# Substitutions in a minibinder against a Paenibacillus GAF domain-containing protein

The target was a GAF domain-containing protein from Paenibacillus.

Target sequence: MPEIIGIAAEQLHRLRLDTHSDFVAVALPDSDQRIRFHYADGNDNDRYRHMIVRSGRGVAGVAILLDRMSRLEKGHPQFEKLRLECPVMLAEKLYAAVAIPVILPLNGRGVLLTGSRSFRTYTDHETELMLMTTEAISEWFRINEITEKK

Starting binder sequence: MRRAAGLTDRQIVRAIRVLRERAFRELRAEGVGISDPDDAQPQDFEPDPDDPDYVVFTFLVFPDDSDEPQEQEYRWPVSAQ

In silico complex, binder last:
């Protein structure tokens, strides 16, 4: 997983700027199948590295469970619950987030989380940029799995 | 109506609020510098494998100016509230 750091860093940084977000992170399954945050942009500290995503819990876990984009914005009927269940949102003081599953080889799943320290609503253009970023990350893993023989 | 680990959504929110404050207080009493309740963060909760009447909540608590957490576990009765 560490070899993705340079490519993901550039992709996440561009996404954060282009969506006017305060935080972007990607969580990936580790060797024991726990989905853990491996890289972030705009983070105030490195606490995200200790945080896991559980299917169905928090905005990121809902994206994993449903295998589709999950949004958490002001007015969501379960805003408090879904935010409290997402430790990275608490650690980075986020009040809006969009989580999108990342397709990985061998039916693996990660998640891209993009968020803001202020309440806001992301536009369709911004969420399309997030989707494109998940596709770029997925493609990197697909290519490197195929070429990873030594 | 809706349950995770045997708890309703209201019970989960209440448990997290109560247990986060408890984790905060206990670590401060042990001399750990922690200023913000949001530095005690729920990592996970699952039914207690030894007692289905309880849910075990795991918190990561981050001392001030540290990115290394202290892990705290608490048992919460399913019948609470």
């Amino acid at each position: 997983m560490p070899e993705i750091i340079g490519i993901a860093a550039e992709q996440l940084h561009r996404l954060r700027l282009d969506t006017h977000s305060d935080f972007v992170a990607v969580a990936l399954p580790d060797s024991d199948q726990r989905i853990r945050f491996h890289y972030a942009d705009g983070n105030d500290n490195d606490r995200y590295r200790h945080m896991i995503v559980r299917s169905g819990r928090g905005v990121a876990g809902v994206a994993i469970l449903l295998d589709r984009m999950s949004r958490l914005e002001k007015g969501h009927p379960q805003f408090e619950k879904l935010r409290l269940e997402c430790p990275v949102m608490l650690a980075e003081k986020l009040y809006a987030a969009v989580a999108i599953p990342v397709i990985l080889p061998l039916n693996g799943r990660g998640v891209l989380l993009t968020g803001s320290r202020s309440f806001r609503t992301y536009t369709d253009h911004e969420t399309e940029l997030m989707l494109m970023t998940t596709e770029a990350i997925s493609e990197w893993f697909r290519i490197n799995e195929i070429t990873e023989k030594k | 109506m809706r349950r995770a680990a045997g708890l309703t959504d209201r019970q989960i929110v209440r448990a997290i609020r109560v247990l986060r404050e408890r984790a905060f207080r206990e670590l401060r009493a042990e001399g750990v510098g922690i200023s913000d309740p949001d530095d005690a963060q729920p990592q996970d909760f699952e039914p207690d494998p030894d007692d289905p009447d309880y849910v075990v909540f795991t918190f990561l608590v981050f001392p001030d100016d540290s990115d290394e957490p202290q892990e705290q576990e608490y048992r919460w009765p399913v019948s609470a509230q």

All structures and binding outcomes described here were predicted by computation, and none was measured in an assay.

## Mutant 1: I16V and Q43Y

The model gave I16V with Q43Y impaired binding, so the starting design remained the incumbent, the best design so far. In the binder's first strand, Q43 had hydrogen-bonded to the backbone of target H50. Tyrosine kept the contact with target I52 but lost that bond. In the binder's first helix, the shorter V16 only grazed target L84, against which isoleucine had rested. Either loss could have contributed.

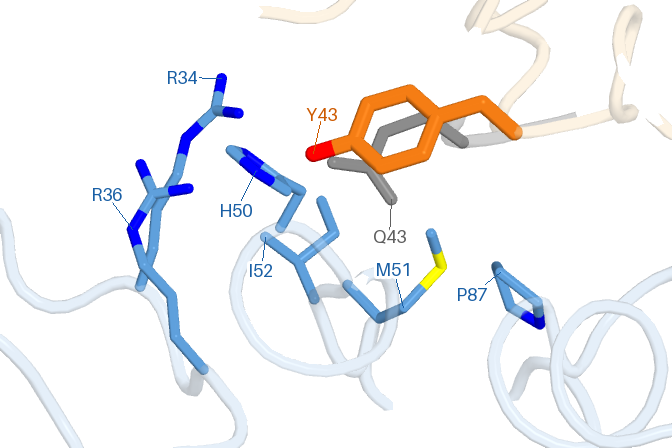
Q43Y near target H50, M51 and I52, with the old side chain gray, the new one orange and target residues blue. Dashes in these pictures mark polar contacts in a single prediction; the discussion ignores those that don't recur across predictions.

## Mutant 2: P42Y

With P42Y, the binder was predicted to hold the target less strongly, and the mutant was dropped. The strand proline had brushed target L84, P87 and L90, whereas tyrosine lay against target E85. Elsewhere, binder E46 lost its salt bridge to target R57, and binder S66 its backbone hydrogen bond to target R47. The large ring may have disturbed the fit more than its new contact repaid.

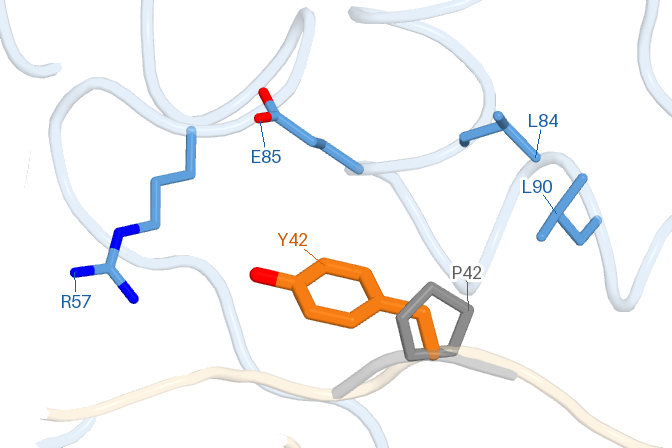
P42Y with target R57, L84, E85 and L90.

## Mutant 3: P42L, F62W and D65G

The predicted effect of P42L, F62W and D65G was stronger binding, and this mutant became the incumbent. L42 reached target E85, while binder Q41 gained contact with target P87. In a binder loop, W62 kept phenylalanine's contacts with target R47 and H50, though not M51, and G65 gave up a faint contact with target R47.

Tryptophan offers a broad face to arginine and histidine, which may have helped, but no substitution could be credited alone. The bonds lost from binder E46 and S66 with P42Y were lost here too, so they were probably not decisive.

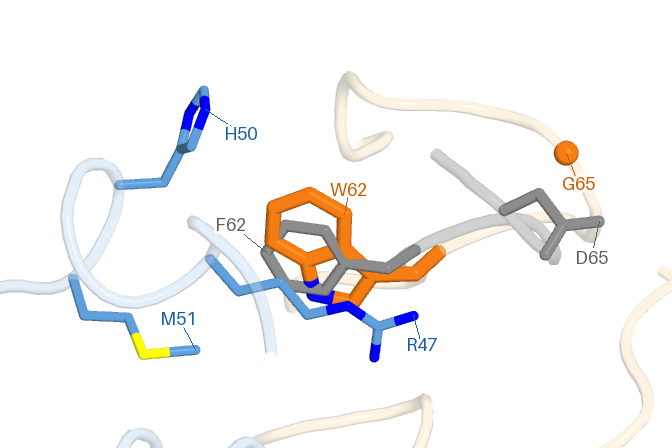
F62W and D65G with target R47, H50 and M51.

## Mutant 4: R2Y and Q41M

R2Y with Q41M had essentially no predicted effect, and the incumbent stayed. Y2 removed a positive charge near target K81 but made no lasting contact. In the strand, M41 covered target P87, L90 and A91 just as glutamine had. The two side chains are similar in length, which suggested that reach mattered more than polarity on this nonpolar patch.

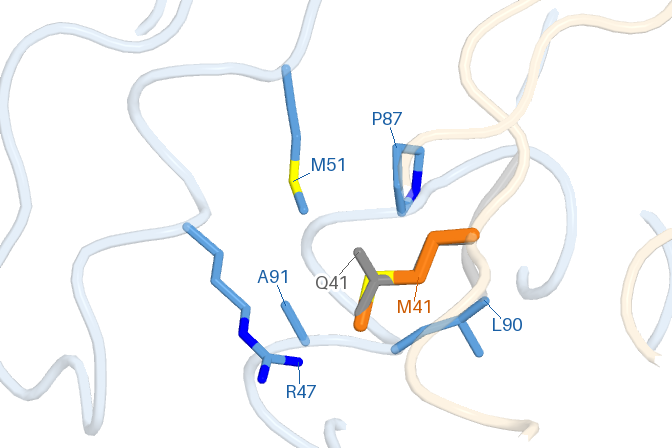
Q41M with target P87, L90 and A91.

## Mutant 5: R20Q

For the R20Q mutant, computed binding strength grew, and it became the incumbent. Both arginine and glutamine at this helix position only skimmed target L84 and L90. Binder R17 gained contact with target L84, while binder D36 and D38 lost their salt bridges to target K93. Removing a charge beside two leucines may have let the helix settle, although the contacts did not clearly explain the gain.

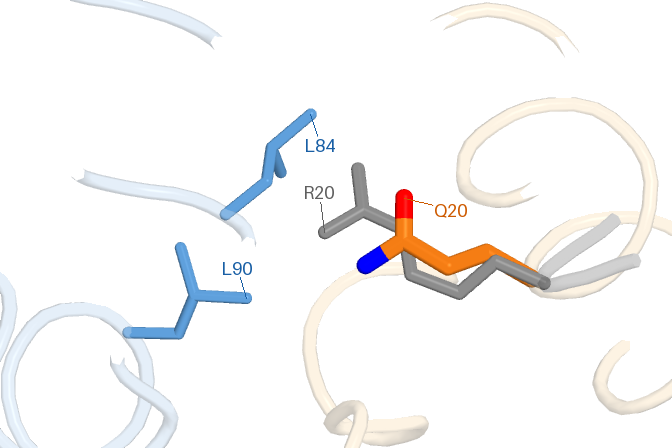
R20Q with target L84 and L90.

## Mutant 6: V78K

The model left binding about unaltered by V78K, which was not kept. Neither valine nor lysine at this loop position engaged the target, so the added charge presumably had nothing to act on.

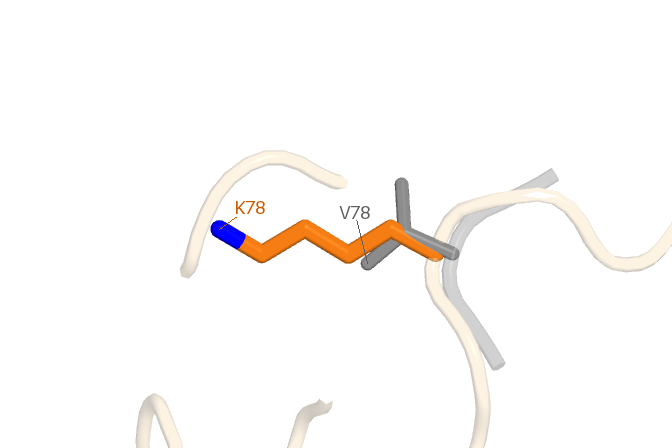
V78K, with no target residue close enough to be drawn.

## Mutant 7: D38N and Q43A

With D38N and Q43A, the binder was expected to bind far less strongly, and the incumbent stood. Loop position 38 remained in marginal contact with target L90. Binder Q43, however, had rested against target I52 and hydrogen-bonded to the backbone of target H50 and I52, and alanine did none of this. Binder Q41 also slipped off target P87. The missing amide, able to both donate and accept hydrogen bonds, was the likelier cause.

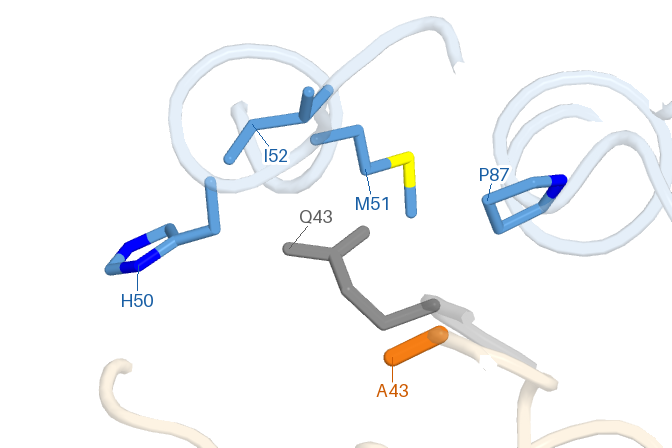
Q43A with target H50, M51, I52 and P87.

## Mutant 8: Q41M, D44W and F45Y

The computed effect of Q41M, D44W and F45Y was that binding got neither stronger nor weaker, so none was carried forward. M41 again matched glutamine's contacts. W44 exchanged aspartate's salt bridges with target R54 and R57 for contact with target R34, I52 and R54. Y45 kept phenylalanine's hold on target R57 and added contact and a hydrogen bond with target E85. Gains and losses along the strand may have cancelled.

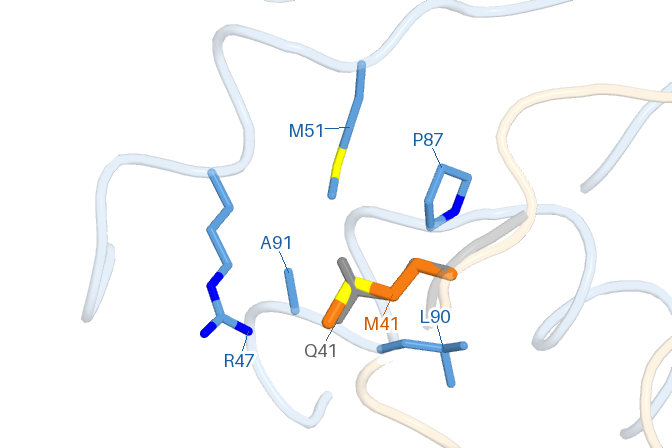
Q41M with target R47, M51, P87, L90 and A91.

## Mutant 9: L42P, Q43D and W62Y

L42P, Q43D and W62Y together were predicted to be highly unfavorable and were discarded. P42 let go of target E85. D43 formed a salt bridge and a backbone hydrogen bond with target R54, but abandoned glutamine's bonds to the backbone of target H50 and I52. Y62 touched target R47 without H50, which binder L60 also released. New salt bridges to target K93 and R57 apparently could not replace the grip around target H50.

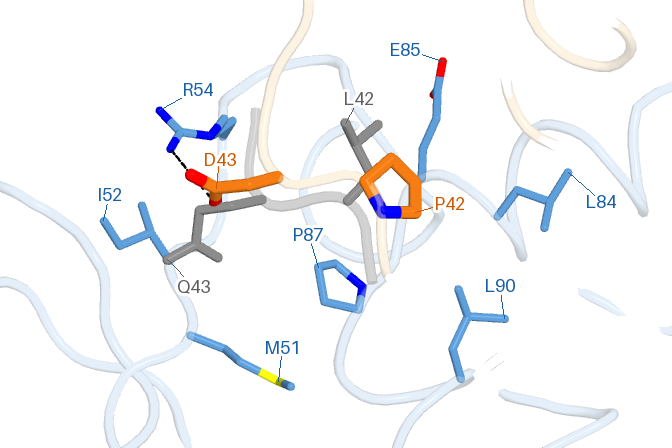
Q43D and L42P with target I52, R54, L84, E85, P87 and L90.

## Mutant 10: I12N and D38W

For the mutant carrying I12N and D38W, modelled binding strength shrank sharply, and the incumbent remained. In the helix, I12 had lightly touched target K81 and E85, and asparagine kept only the touch on E85. W38 lay against target L84, whereas aspartate had grazed target L90. These modest changes did not explain so large a decline.

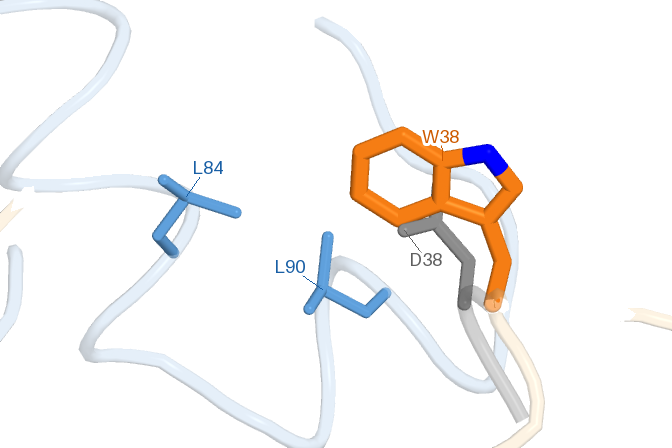
D38W with target L84 and L90.

## Mutant 11: I12T and F45Y

The model gave I12T with F45Y improved binding, making this the new incumbent. T12 settled against target K81, which isoleucine had only brushed. Y45 preserved the backbone hydrogen bond and packing with target R57, and also reached target E85 and hydrogen-bonded to it. A tyrosine hydroxyl is a good donor for a carboxylate, so it plausibly helped. Still, F45Y had brought no net gain in mutant 8, and its share here was not isolated.

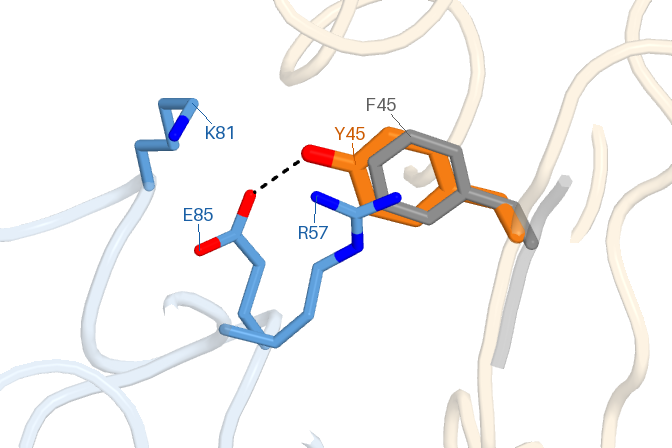
F45Y with target R57, K81 and E85.

## Mutant 12: L42W, W62Y and E68Y

With L42W, W62Y and E68Y, the binder was predicted to bind much less strongly, and the mutant was set aside. W42 added target R57 to leucine's contact with E85. Y62 traded target H50 for M51, and loop position 68 stayed marginal. The whole binder shifted: its T12 left target K81, and its Q43 lost the bonds to the target backbone. As with P42Y, a large ring at position 42 may have disturbed the fit, though the smaller ring at 62 was also suspect.

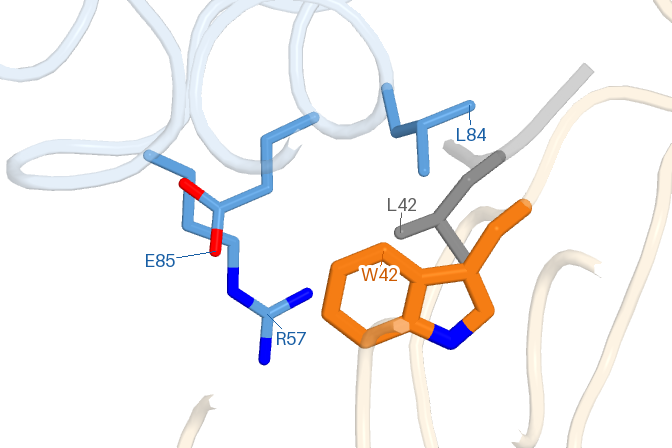
L42W with target R57, L84 and E85.

## Mutant 13: D39I and Q43F

The predicted effect of D39I and Q43F was much weaker binding, and neither was retained. Isoleucine removed the salt bridge from loop position 39 to target R47, although binder D36 formed one instead. F43 still touched target I52 but lost M51, and its ring could not hydrogen-bond to the target backbone. As with Q43Y, nonpolar contact seemed a poor replacement for the amide.

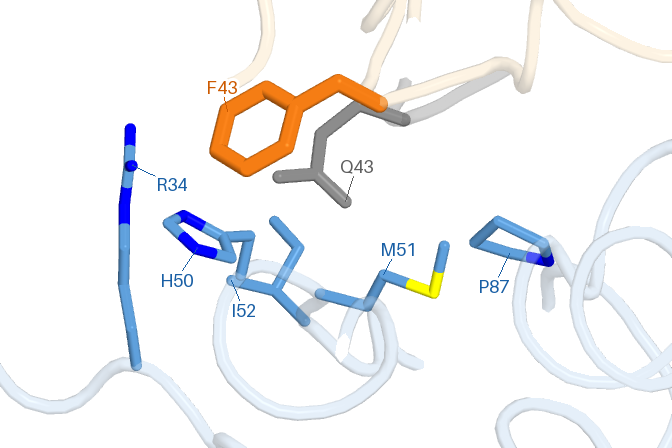
Q43F with target H50, M51 and I52.

## Mutant 14: R2A and F24V

R2A with F24V had no appreciable predicted effect, and the incumbent was unchanged. Neither loop position 2 nor helix position 24 had a persistent target contact before or after, which probably explained why smaller side chains were tolerated.

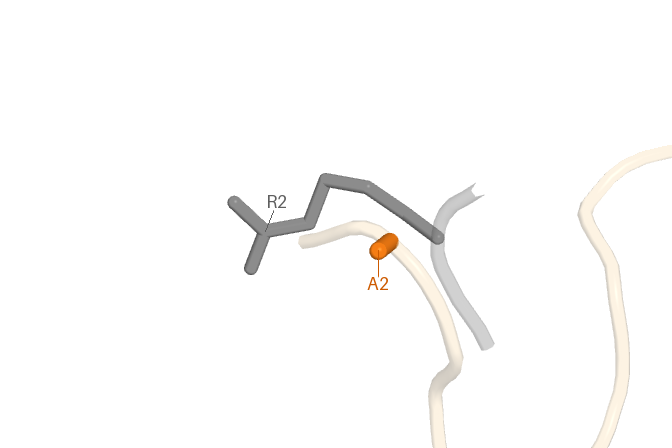
R2A, with no target residue near enough to be shown.

## Mutant 15: A4E and R17L

For the mutant with A4E and R17L, expected binding strength fell, so it was not adopted. Loop residue E4 gained packing and a salt bridge with target R57, which alanine had scarcely reached. In the helix, L17 kept arginine's contact with target L84 but lost its salt bridge to target E80. The lost charge pair may have been worth more than the new one near the chain's end.

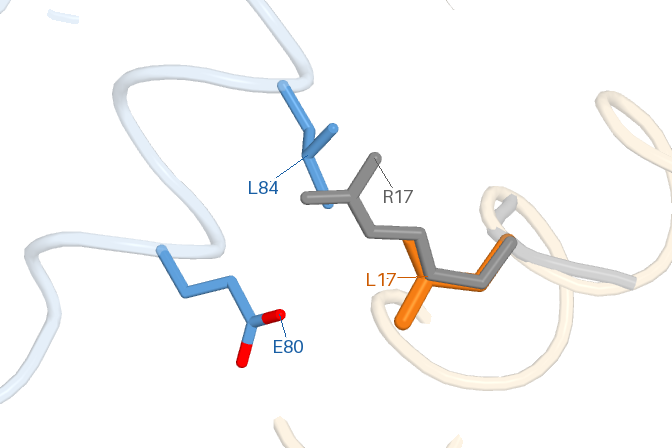
R17L with target E80 and L84.

## Mutant 16: W62D

The model gave W62D severely impaired binding, and the incumbent stayed. Tryptophan had lain against target R47 and H50. With aspartate, the binder could not be placed reliably on the target, so no new contacts could be read. A negative charge might seem suited to an arginine, but this lone substitution suggested that the site needed a broad aromatic surface.

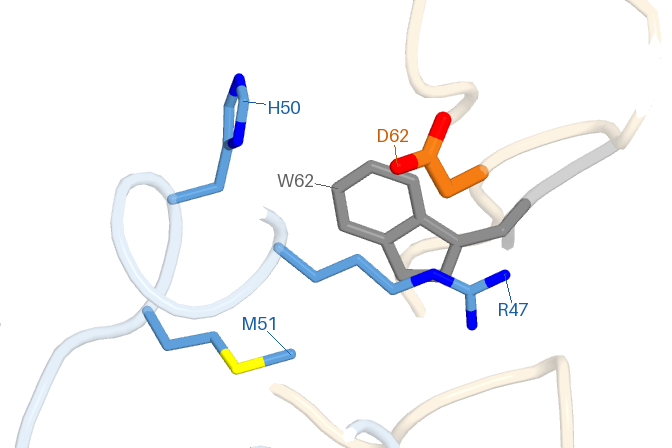
W62D, overlaid on the incumbent's pose, with target R47, H50 and M51.

## Mutant 17: Q41N, D44E and P69D

With Q41N, D44E and P69D, the binder was expected to bind far less strongly, and the mutant was dropped. The shorter N41 reached target P87 but no longer L90 or A91. E44 kept the salt bridge to target R54 while losing its packing there and the bridge to target R57. In the loop, D69 replaced proline's packing against target H50 with a hydrogen bond. Each change gave up some contact, so the cause could not be assigned, but even chemically conservative substitutions altered the fit.

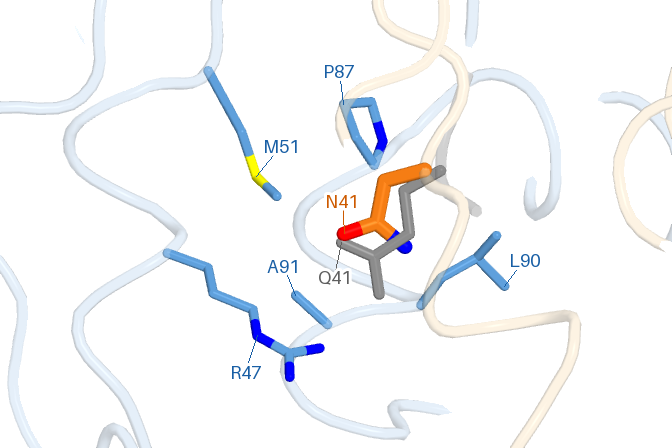
Q41N with target P87, L90 and A91.

## Mutant 18: R17S and Y45F

The expected effect of R17S and Y45F was much weaker binding, and both were discarded. Serine lost the salt bridge to target E80 and hardly reached target L84. F45 still held target R57 but, lacking the hydroxyl, released target E85. Binder T12 also left target K81. Losing polar links to both target glutamates probably loosened the binder along this target helix.

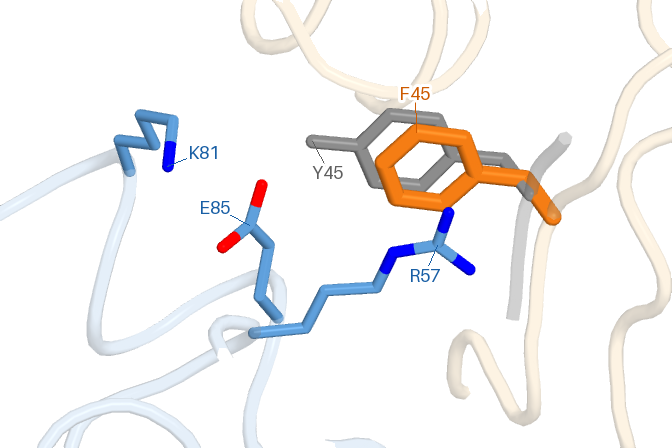
Y45F with target R57, K81 and E85.

## Mutant 19: I16V, A40M and D44G

I16V, A40M and D44G together were computed to be highly unfavorable, and the incumbent stood. This time V16 stayed against target L84. M40 lost alanine's slight touch on target L90. G44 gave up the salt bridges to target R54 and R57 and, unlike the tryptophan tried there, supplied no surface in return. Glycine also makes a strand more flexible, so it was a plausible main cause.

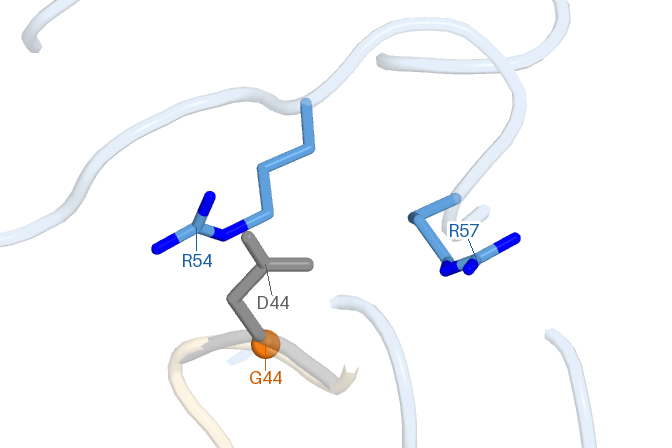
D44G with target R54 and R57.

## The final design and what the target favors

The best design was mutant 11, which carried I12T, R20Q, P42L, F45Y, F62W and D65G. Its predicted binding was far better than the starting design's, and its interface was modelled with confidence.

Final binder sequence: MRRAAGLTDRQTVRAIRVLQERAFRELRAEGVGISDPDDAQLQDYEPDPDDPDYVVFTFLVWPDGSDEPQEQEYRWPVSAQ

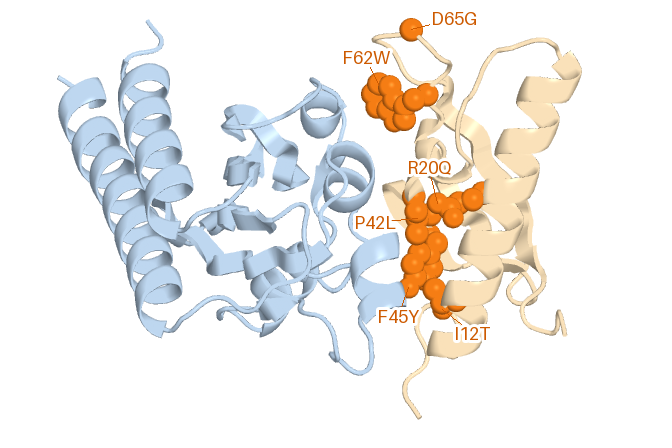
The whole final complex, with the target pale blue, the binder pale orange and side chains that differ from the start as orange spheres.

Most substitutions were tried in combination, so the preferences at single positions are largely inferences. In the binder's first strand, the predictions favored glutamine at 43, bonding to the backbone of target H50 and I52. Every mutant that replaced it fared worse. They also favored a glutamine- or methionine-length side chain at 41 over target P87, L90 and A91, leucine at 42, and tyrosine at 45 spanning target R57 and E85. Aspartate at 44 suited target R54 and R57, although tryptophan was tolerated in one combination.

Around target R47 and H50, the predictions favored a large aromatic at binder position 62, with tryptophan in the best design, supported by binder L60, P69 and D39. In the binder's helix, they favored arginine at 17 opposite target E80 and neutral glutamine at 20. Binder D9, T12 and V13 gathered around target K81, and binder I16 covered target L84.

The predictions argued against large rings at binder position 42, aspartate or tyrosine at 62, asparagine at 41, and glycine or glutamate at 44. Changes at binder positions 2, 24 and 78 offered little, and extra salt bridges to target K93 did not rescue mutants that had lost their central contacts.